Researcher: A methionine on a helix, ringed by binder side chains, marks this site on the target, a response regulatory domain-containing protein. The binder is a nanobody.

The target sequence is: MSSSIEHKTKRLLVVDDEYFNFEMLKAALASKFDVSYADSGQSCLASAIASPPDIILLDVCMPGLDGYDTCRMLKHTPETKNIPVVMVSGLESPSEKQAGFDAGCNAYVVKPFSVGALLEEINTVF

The starting nanobody is: EVQLVESGGGVVQPGGSLRLSCAASGFTFSNYNMYWYRQAAGIERELIASIFDDGEALYVDSVKGRFTISRDNSENTMYLQMNSLRAEDTGLYYCAALSTSRGPPPSEVPLYWGQGTLVTVSS

The predicted pose of the binder on its target:
Amino acid sequence: MSSSIEHKTKRLLVVDDEYFNFEMLKAALASKFDVSYADSGQSCLASAIASPPDIILLDVCMPGLDGYDTCRMLKHTPETKNIPVVMVSGLESPSEKQAGFDAGCNAYVVKPFSVGALLEEINTVF
Amino acid sequence: EVQLVESGGGVVQPGGSLRLSCAASGFTFSNYNMYWYRQAAGIERELIASIFDDGEALYVDSVKGRFTISRDNSENTMYLQMNSLRAEDTGLYYCAALSTSRGPPPSEVPLYWGQGTLVTVSS
């Protein structure tokens, strides 16, 4: 039961309206992160205020509140504005990527991606 | 001491319009982000529109182009203009407020809520 040293695992919030996308990311990342899930921009904001993660992976194409607007809400909220946001998207044009950075994201990862490429981008925001 | 009071709800036909108001007191209104939520029967409250302290407004897809959120800091009031109303817009509409000020962390009340105003869209 005792442990000599307790490591603080970084907490990563996946925001994606499709549960299977979360499952795939959790499978890839759970060895390095404590992975949690929000299925919408609204639930993302609520979750991040209540239990701030160390990083957010944010899908862009979501119904209701899309990822660009979700990022704007996070960056306008004192409790969450300093949490790094990595956008994950199939939208790859320069203008679509720039829209992500204009909304305040810290990095932008285009689907499809390797786990290694994703981890490299995540490391750039720490 | 913080109070948010919604008004302007009522019964309207599909395609009609309503204007909701949220009167705020007990805090420095200009230092708050303001929100409209709605709750249909048997469903969780959903965010529908936001207006930040700098005046930037955001909307969910289902209301874009039909609803307009605004604020009047001199009157401590937020508004929601609802046009082209549909049956699915029926619900209890709540205003909410979140401070943009940094302060001592002990407050556990991050979001203040009104009591809601009922909007019914039916023929």
């Amino acid at each position: 039961m005792s442990s000599s040293i307790e490591h603080k695992t970084k907490r990563l919030l996946v925001v994606d309206d499709e549960y299977f996308n979360f499952e795939m990311l959790k499978a890839a990342l759970a060895s390095k992160f404590d992975v949690s899930y929000a299925d919408s921009g609204q639930s993302c904001l609520a979750s991040a205020i209540a239990s701030p993660p160390d990083i957010i992976l944010l899908d862009v194409c979501m119904p209701g509140l899309d990822g660009y607007d979700t990022c704007r809400m996070l960056k306008h909220t004192p409790e969450t504005k300093n949490i790094p946001v990595v956008m994950v998207s199939g939208l790859e044009s320069p203008s679509e990527k720039q829209a992500g950075f204009d909304a305040g994201c810290n990095a932008y990862v285009v689907k499809p991606f390797s786990v290694g490429a994703l981890l490299e981008e995540i490391n750039t925001v720490f | 001491e913080v109070q948010l009071v919604e008004s302007g709800g009522g019964v309207v036909q599909p395609g009609g319009s309503l204007r909701l108001s949220c009167a705020a007191s007990g805090f420095t209104f200009s230092n708050y982000n303001m929100y409209w939520y709605r709750q249909a029967a048997g469903i969780e409250r959903e965010l529908i529109a936001s207006i930040f302290d700098d005046g930037e407004a955001l909307y969910v897809d289902s209301v874009k182009g039909r609803f307009t959120i605004s604020r009047d800091n001199s009157e401590n009031t937020m508004y929601l203009q609802m046009n082209s109303l549909r049956a699915e817009d029926t619900g209890l509409y709540y205003c909410a407020a979140l401070s943009t000020s940094r302060g001592p962390p002990p407050s556990e009340v991050p979001l203040y809520w009104g009591q809601g105003t009922l909007v019914t869209v039916s023929s």

How do they meet?

Modeller: All structures and outcomes here are computed rather than measured, with each effect drawn from comparing predicted interfaces. Numbering runs sequentially along each chain, without an antibody scheme.

That methionine is target Met73, which meets binder Tyr35, Leu47, Phe52 and Leu58. Its helix also presents Asp69, Arg72 and His76, largely to the binder's CDR2 loop. CDR3 reaches target Ile49 and Thr77, while the framework meets target residues including Gln42, Gly64 and Leu65. Each trial is compared with the parent sequence, meaning the best design so far.

Researcher: What does L98T in CDR3 do?

Modeller: It ranks far lower, so the parent sequence stays. Binder Leu98 rests against target Thr77, whereas the threonine variant cannot be placed reliably on the target. Threonine may be too short and polar to supply that contact.

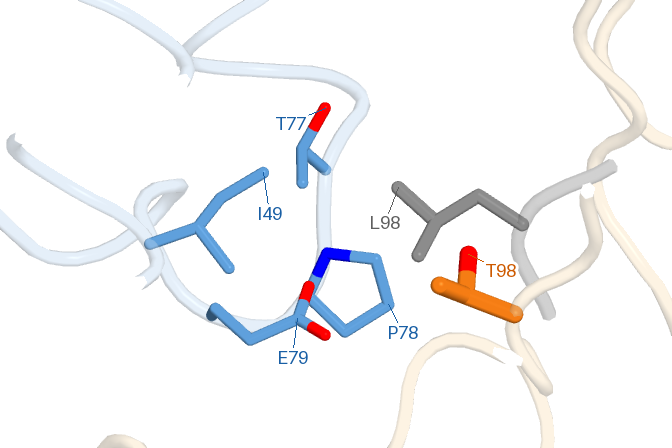
L98T is shown with the old side chain gray, the new one orange, and target Ile49, Thr77, Pro78 and Glu79 blue. In every panel, a dashed line is a polar contact in that particular model; the text follows the consensus of the predictions, so the two can differ.

Researcher: And L58V in CDR2, together with L98Y?

Modeller: The pair is predicted to strengthen binding greatly, and both edits enter the parent sequence. Binder Val58 touches target Asp69, Arg72 and Met73, as leucine does. Tyr98 keeps the contact with target Thr77, adds Ile49 and Glu79, and hydrogen-bonds to Glu79, while binder Pro110 loses Ile49. A ring with a hydroxyl plausibly suits this partly greasy, partly charged patch, but this trial cannot divide the credit.

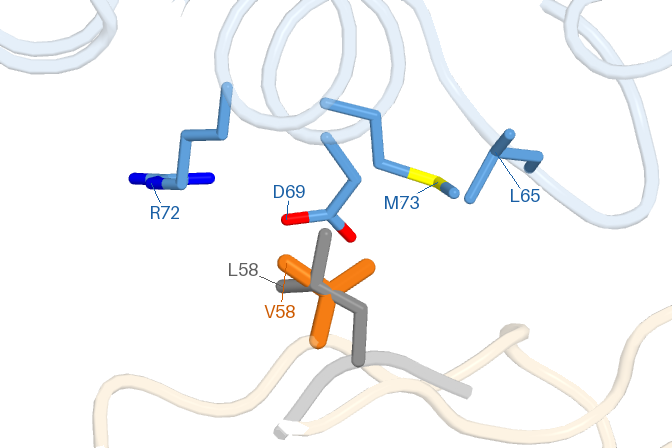
L58V is shown beside target Leu65, Asp69, Arg72 and Met73.

Researcher: How does F52N in CDR2 fare?

Modeller: It is expected to reduce affinity sharply and is dropped. Binder Phe52 lies across target Arg72, Met73 and His76, and with asparagine no dependable binding arrangement emerges. A small amide probably cannot replace the ring's broad cover of the helix.

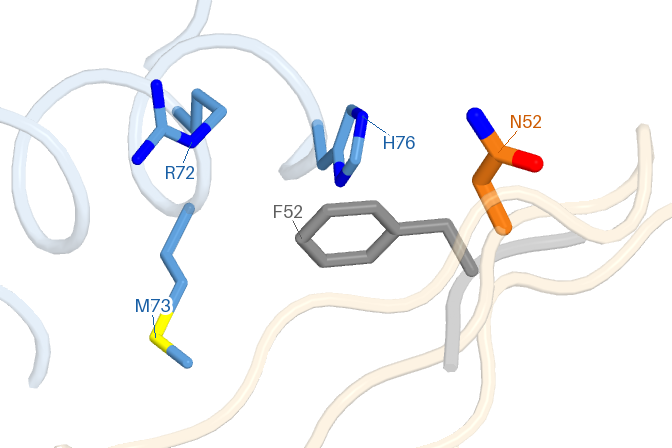
F52N is shown with target Arg72, Met73 and His76.

Researcher: What about D54S with E56N, in the same loop?

Modeller: That variant ranks far lower, and neither edit is kept. In the parent sequence, Asp54 hydrogen-bonds to target His76 and Glu56 forms a salt bridge with target Arg72. Without these carboxylates, the binder's placement is uncertain. Either loss, or both, could be responsible.

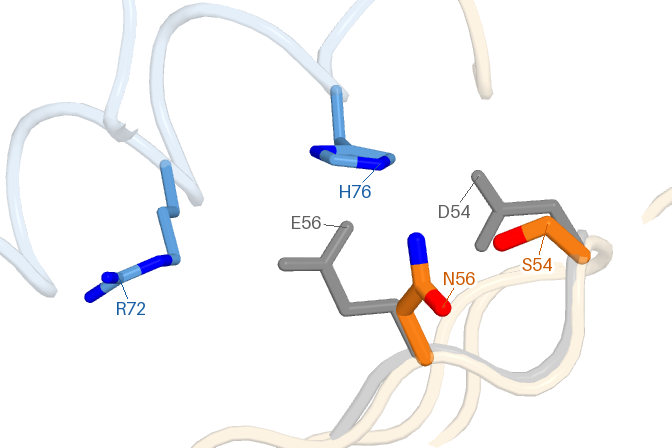
D54S and E56N are laid onto the earlier design's pose, beside target Arg72 and His76.

Researcher: What happens with T100R in CDR3?

Modeller: It is predicted to weaken binding greatly, so threonine stays. Both side chains only graze target Pro78. Elsewhere, binder Arg45 loses its backbone hydrogen bond to target Gln42. The long, charged arginine might shift the fit, but the local contacts do not explain the result.

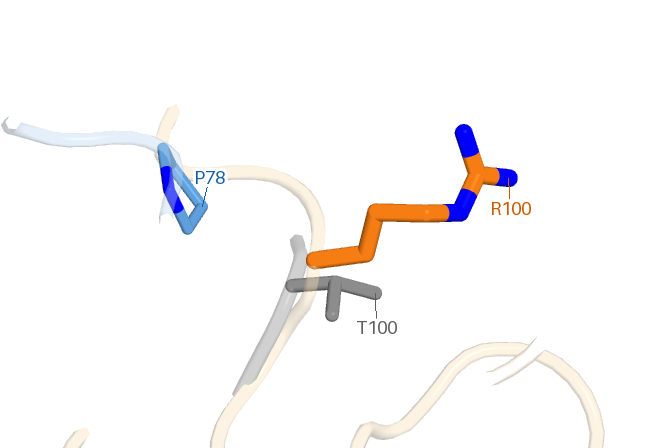
T100R is shown next to target Pro78.

Researcher: Suppose V58Y is combined with Y98L?

Modeller: The result is expected to be a much weaker binder and is set aside. It has no reliable position on the target. Leucine cannot make Tyr98's hydrogen bond to target Glu79, and tyrosine may crowd the helix where Val58 sits, though the two effects are not separated here.

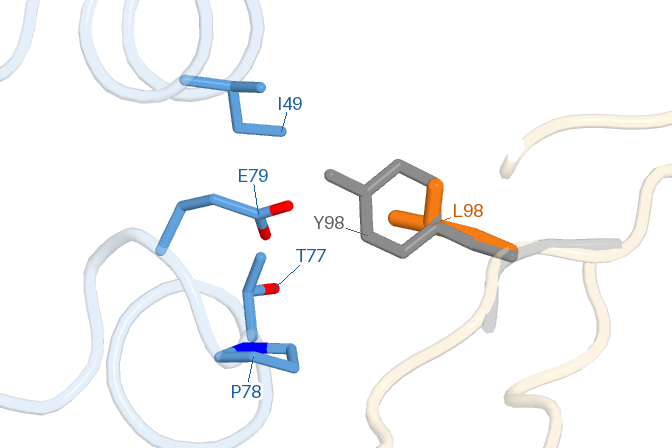
Y98L is laid onto the earlier design's pose, among target Ile49, Thr77, Pro78 and Glu79.

Researcher: And F52N alongside E56T?

Modeller: This pair ranks far lower and is discarded. The binder gives up its ring over target Met73 and its salt bridge to Arg72, and the predicted complex becomes uncertain. F52N does that alone, so the trial says little about threonine at 56.

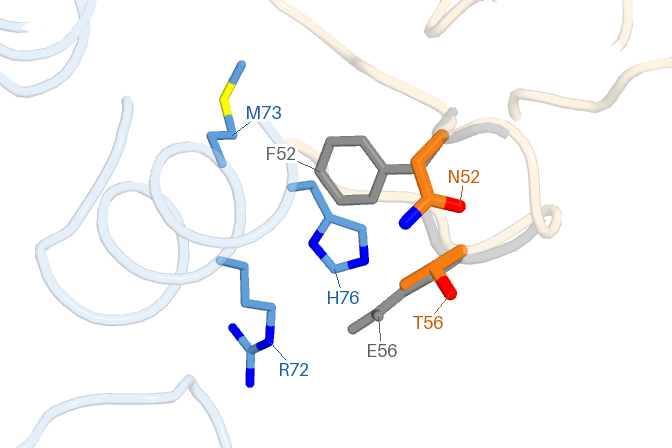
F52N and E56T are laid onto the earlier design's pose, with target Arg72, Met73 and His76.

Researcher: What does V58Y do by itself?

Modeller: It is expected to reduce affinity severely, so valine remains. Val58 fits against target Asp69, Arg72 and Met73, but the tyrosine variant finds no convincing placement. That suggests too little room for an aromatic ring.

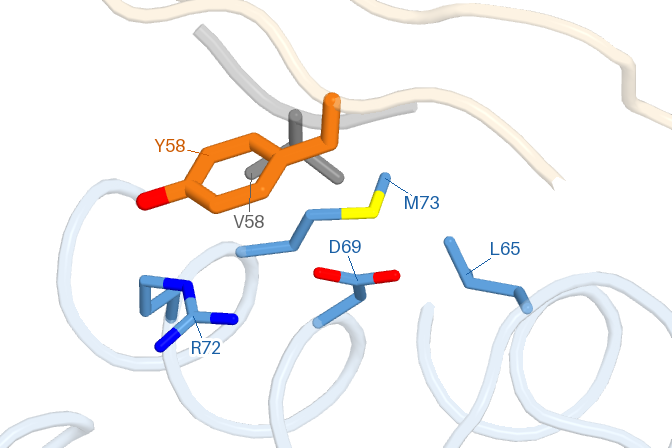
V58Y is shown against target Leu65, Asp69, Arg72 and Met73.

Researcher: How about Y98N?

Modeller: It ranks far lower, and tyrosine is retained. Binder Tyr98 spans target Ile49, Thr77 and Glu79, while the asparagine variant gives no trustworthy interface. Asparagine can also form hydrogen bonds, so reach and nonpolar surface probably matter here, which fits the threonine result too.

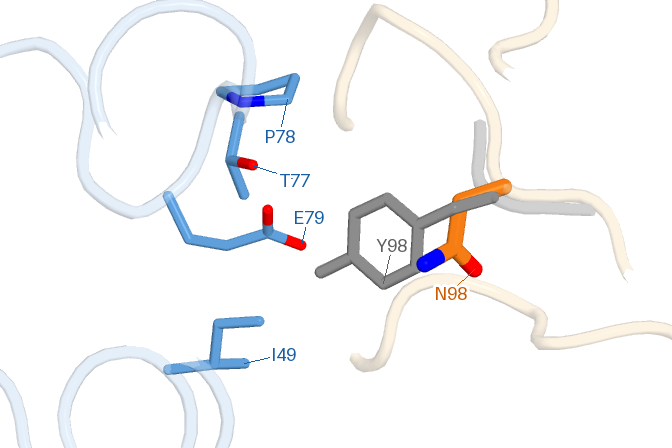
Y98N is shown with target Ile49, Thr77, Pro78 and Glu79.

Researcher: What comes of V58Y plus T100L?

Modeller: Together they are predicted to weaken binding greatly, and neither carries forward. Val58's helix contacts and Thr100's faint touch on target Pro78 give way to an uncertain complex. V58Y is enough to account for this, and leucine at 100 does not rescue it.

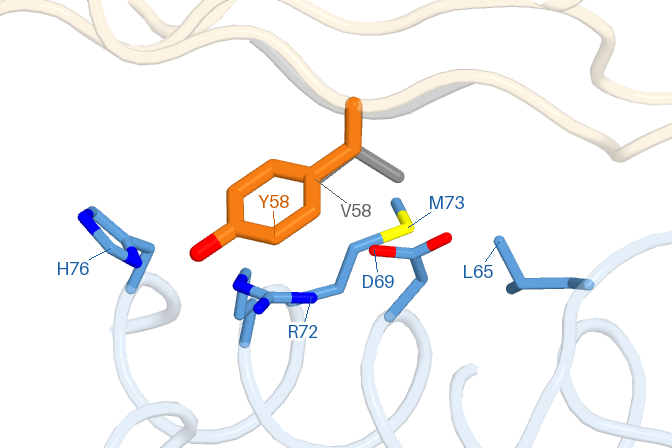
V58Y is laid onto the earlier design's pose, near target Leu65, Asp69, Arg72, Met73 and His76.

Researcher: And E56N alone?

Modeller: It ranks lower, so glutamate stays. The salt bridge to target Arg72 disappears, and Asn56 merely brushes target His76. A shorter, neutral side chain apparently cannot stand in for the charge pair. The setback is smaller than with D54S included, suggesting that binder Asp54 contributes too.

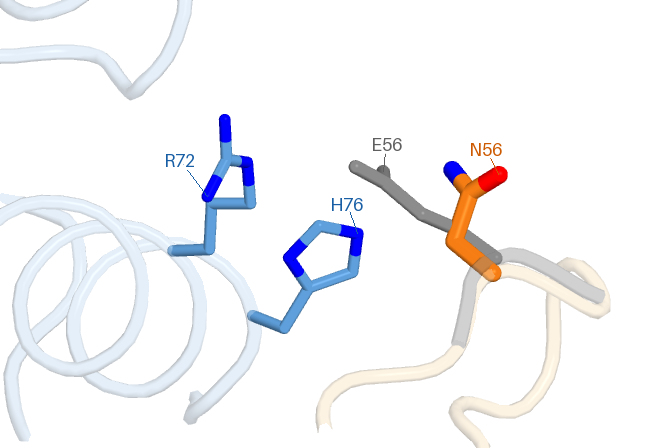
E56N is shown beside target Arg72 and His76.

Researcher: What is the effect of R102P in CDR3?

Modeller: It is expected to enhance affinity and joins the parent sequence. Binder Arg102 sits near target Lys81, another positive charge, whereas Pro102 makes no consistent contact with the target. Relief of repulsion is a likely reason, although proline may also restrict the loop's shape.

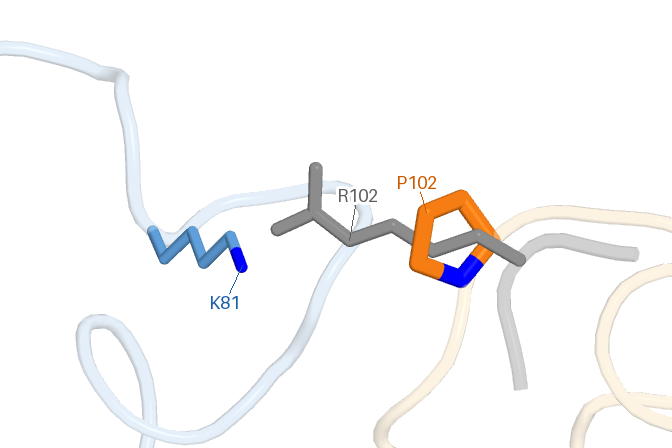
R102P is shown with target Lys81.

Researcher: How does N33T in CDR1 compare?

Modeller: It is predicted to weaken binding and is not kept. Binder Asn33 hydrogen-bonds to the backbone of target His76, a residue threonine hardly reaches. Binder Asp54 also loses its bond to His76, so the two polar contacts may support each other.

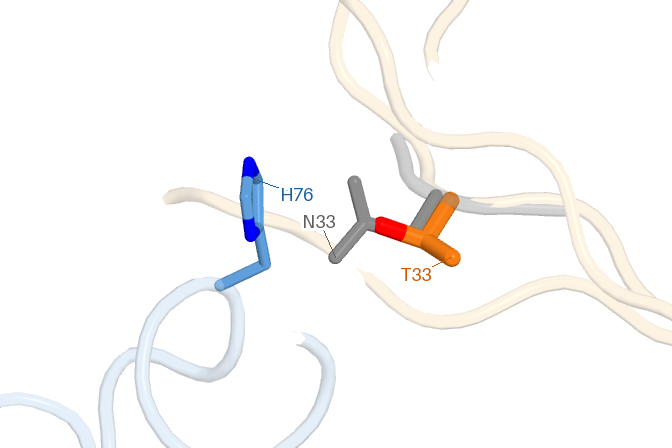
N33T is shown next to target His76.

Researcher: What about T100A?

Modeller: It ranks about the same, leaving the parent sequence unchanged. Binder Thr100 skims target His76 and Pro78, and alanine skims only Pro78. Threonine's hydroxyl seems to add little, though the arginine result shows that the position does not accept everything.

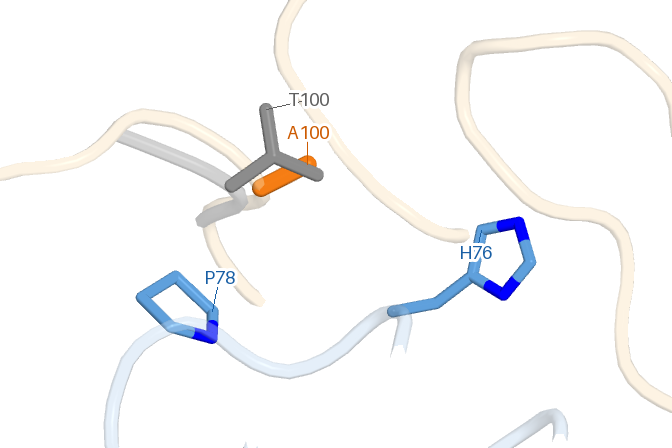
T100A is shown with target His76 and Pro78.

Researcher: With Pro102 now present, what does V58Y do?

Modeller: It again ranks far lower and is rejected. Valine's fit against target Asp69, Arg72 and Met73 is replaced by no clear binding mode. The CDR3 edit does not appear to relieve the suspected crowding.

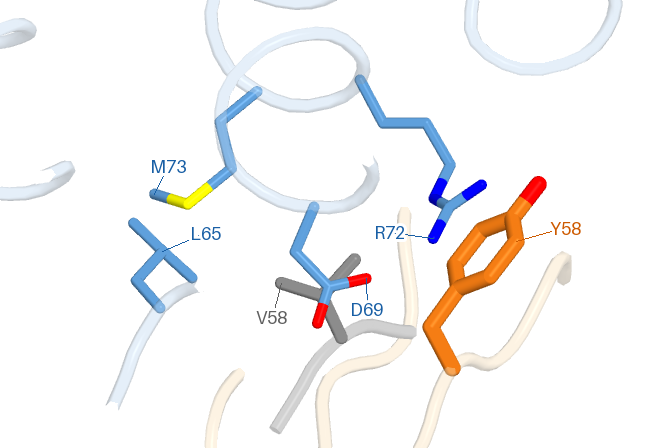
V58Y is shown among target Leu65, Asp69, Arg72 and Met73.

Researcher: And V58L, restoring the starting residue?

Modeller: That is expected to be a far weaker binder, so Val58 stays. Leucine touches the same target residues, Asp69, Arg72 and Met73. Elsewhere, binder Pro106 gains contact with target Ile49, while binder Asp61 loses a hydrogen bond to the backbone of target Gly64. The extra length may nudge the neighbouring framework out of position. This trial isolates valine's advantage and suggests that L58V contributes to the earlier paired gain.

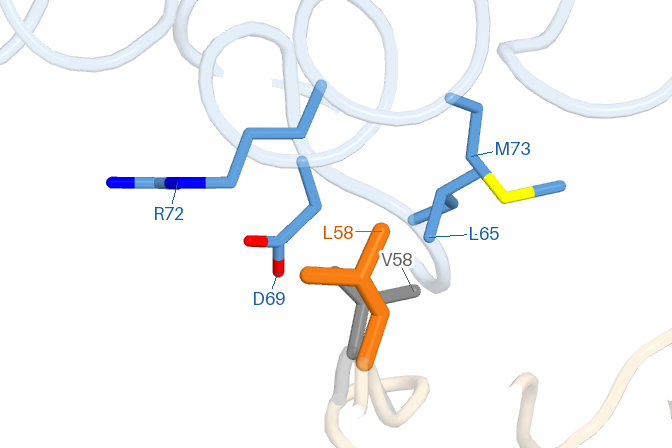
V58L is shown beside target Leu65, Asp69, Arg72 and Met73.

Researcher: What does D54H do?

Modeller: It is expected to reduce affinity greatly and is dropped. Binder His54 leans against target His76 without aspartate's hydrogen bond, and binder Phe52 loses contact with target Arg72. A compact hydrogen-bond acceptor seems to suit this spot better than a ring.

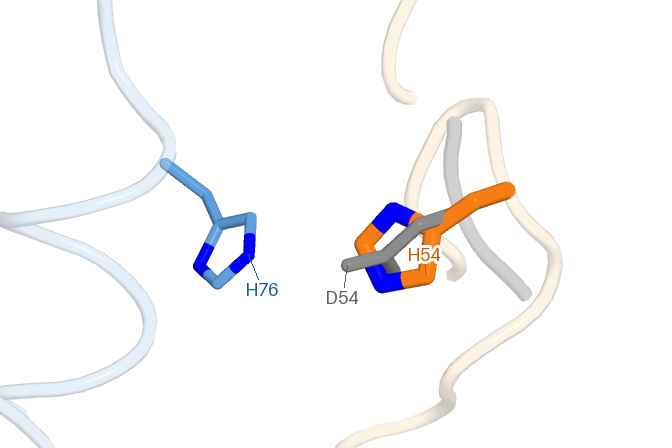
D54H is shown with target His76.

Researcher: How does V109F in CDR3 fare?

Modeller: It ranks higher and is carried forward. Binder Val109 has no lasting contact with the target, but phenylalanine reaches target Leu45 and Ile49. The larger ring probably helps by covering these hydrophobic helix residues.

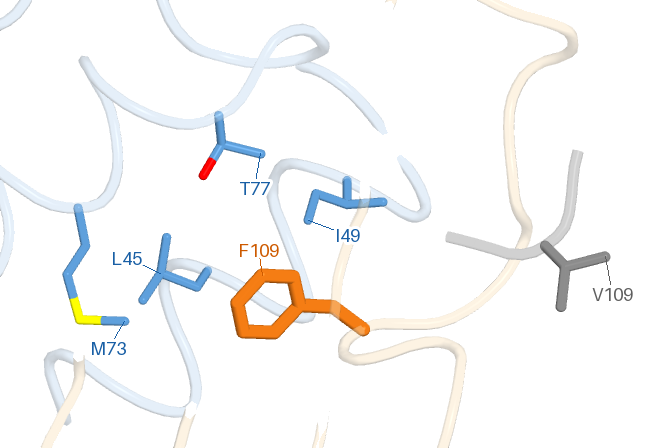
V109F is shown with the old binder laid onto the new pose, near target Leu45, Ile49, Met73 and Thr77.

Researcher: Which design ranks highest overall?

Modeller: The one carrying L58V, L98Y, R102P and V109F. It is expected to be a far stronger binder than the start, and its interface is predicted with confidence.

Its sequence is: EVQLVESGGGVVQPGGSLRLSCAASGFTFSNYNMYWYRQAAGIERELIASIFDDGEAVYVDSVKGRFTISRDNSENTMYLQMNSLRAEDTGLYYCAAYSTSPGPPPSEFPLYWGQGTLVTVSS

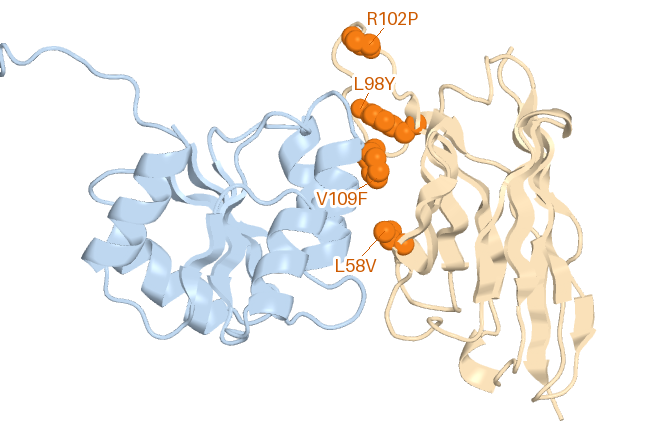
The whole final complex is shown with the target pale blue, the binder pale orange, and side chains that differ from the start as orange spheres.

Researcher: So what does this target want from a binder?

Modeller: Along the helix bearing target Met73, the predictions favor an aromatic ring at binder position 52 and a compact valine at 58. Around these they favor specific polar partners: Asn33 and Asp54 for target His76, and acidic Glu56 for target Arg72. In CDR3 they favor Tyr98, spanning target Ile49, Thr77 and Glu79, and a large hydrophobic residue at 109, covering target Leu45 and Ile49.

Other contacts persist, though no edit tests them directly. Binder Tyr35 and Leu47 meet target Met73, binder Arg45 and Leu47 bond to target Gln42 through their backbones, binder Val60 and Asp61 hold the loop around target Gly64, and binder Lys64 pairs with target Asp69.

The predictions disfavor leucine or tyrosine at binder position 58, small polar residues at 52 or 98, and edits that break the polar pairings at 33, 54 or 56. They also argue against arginine at 100, and against arginine at 102, where it faces the positive charge of target Lys81.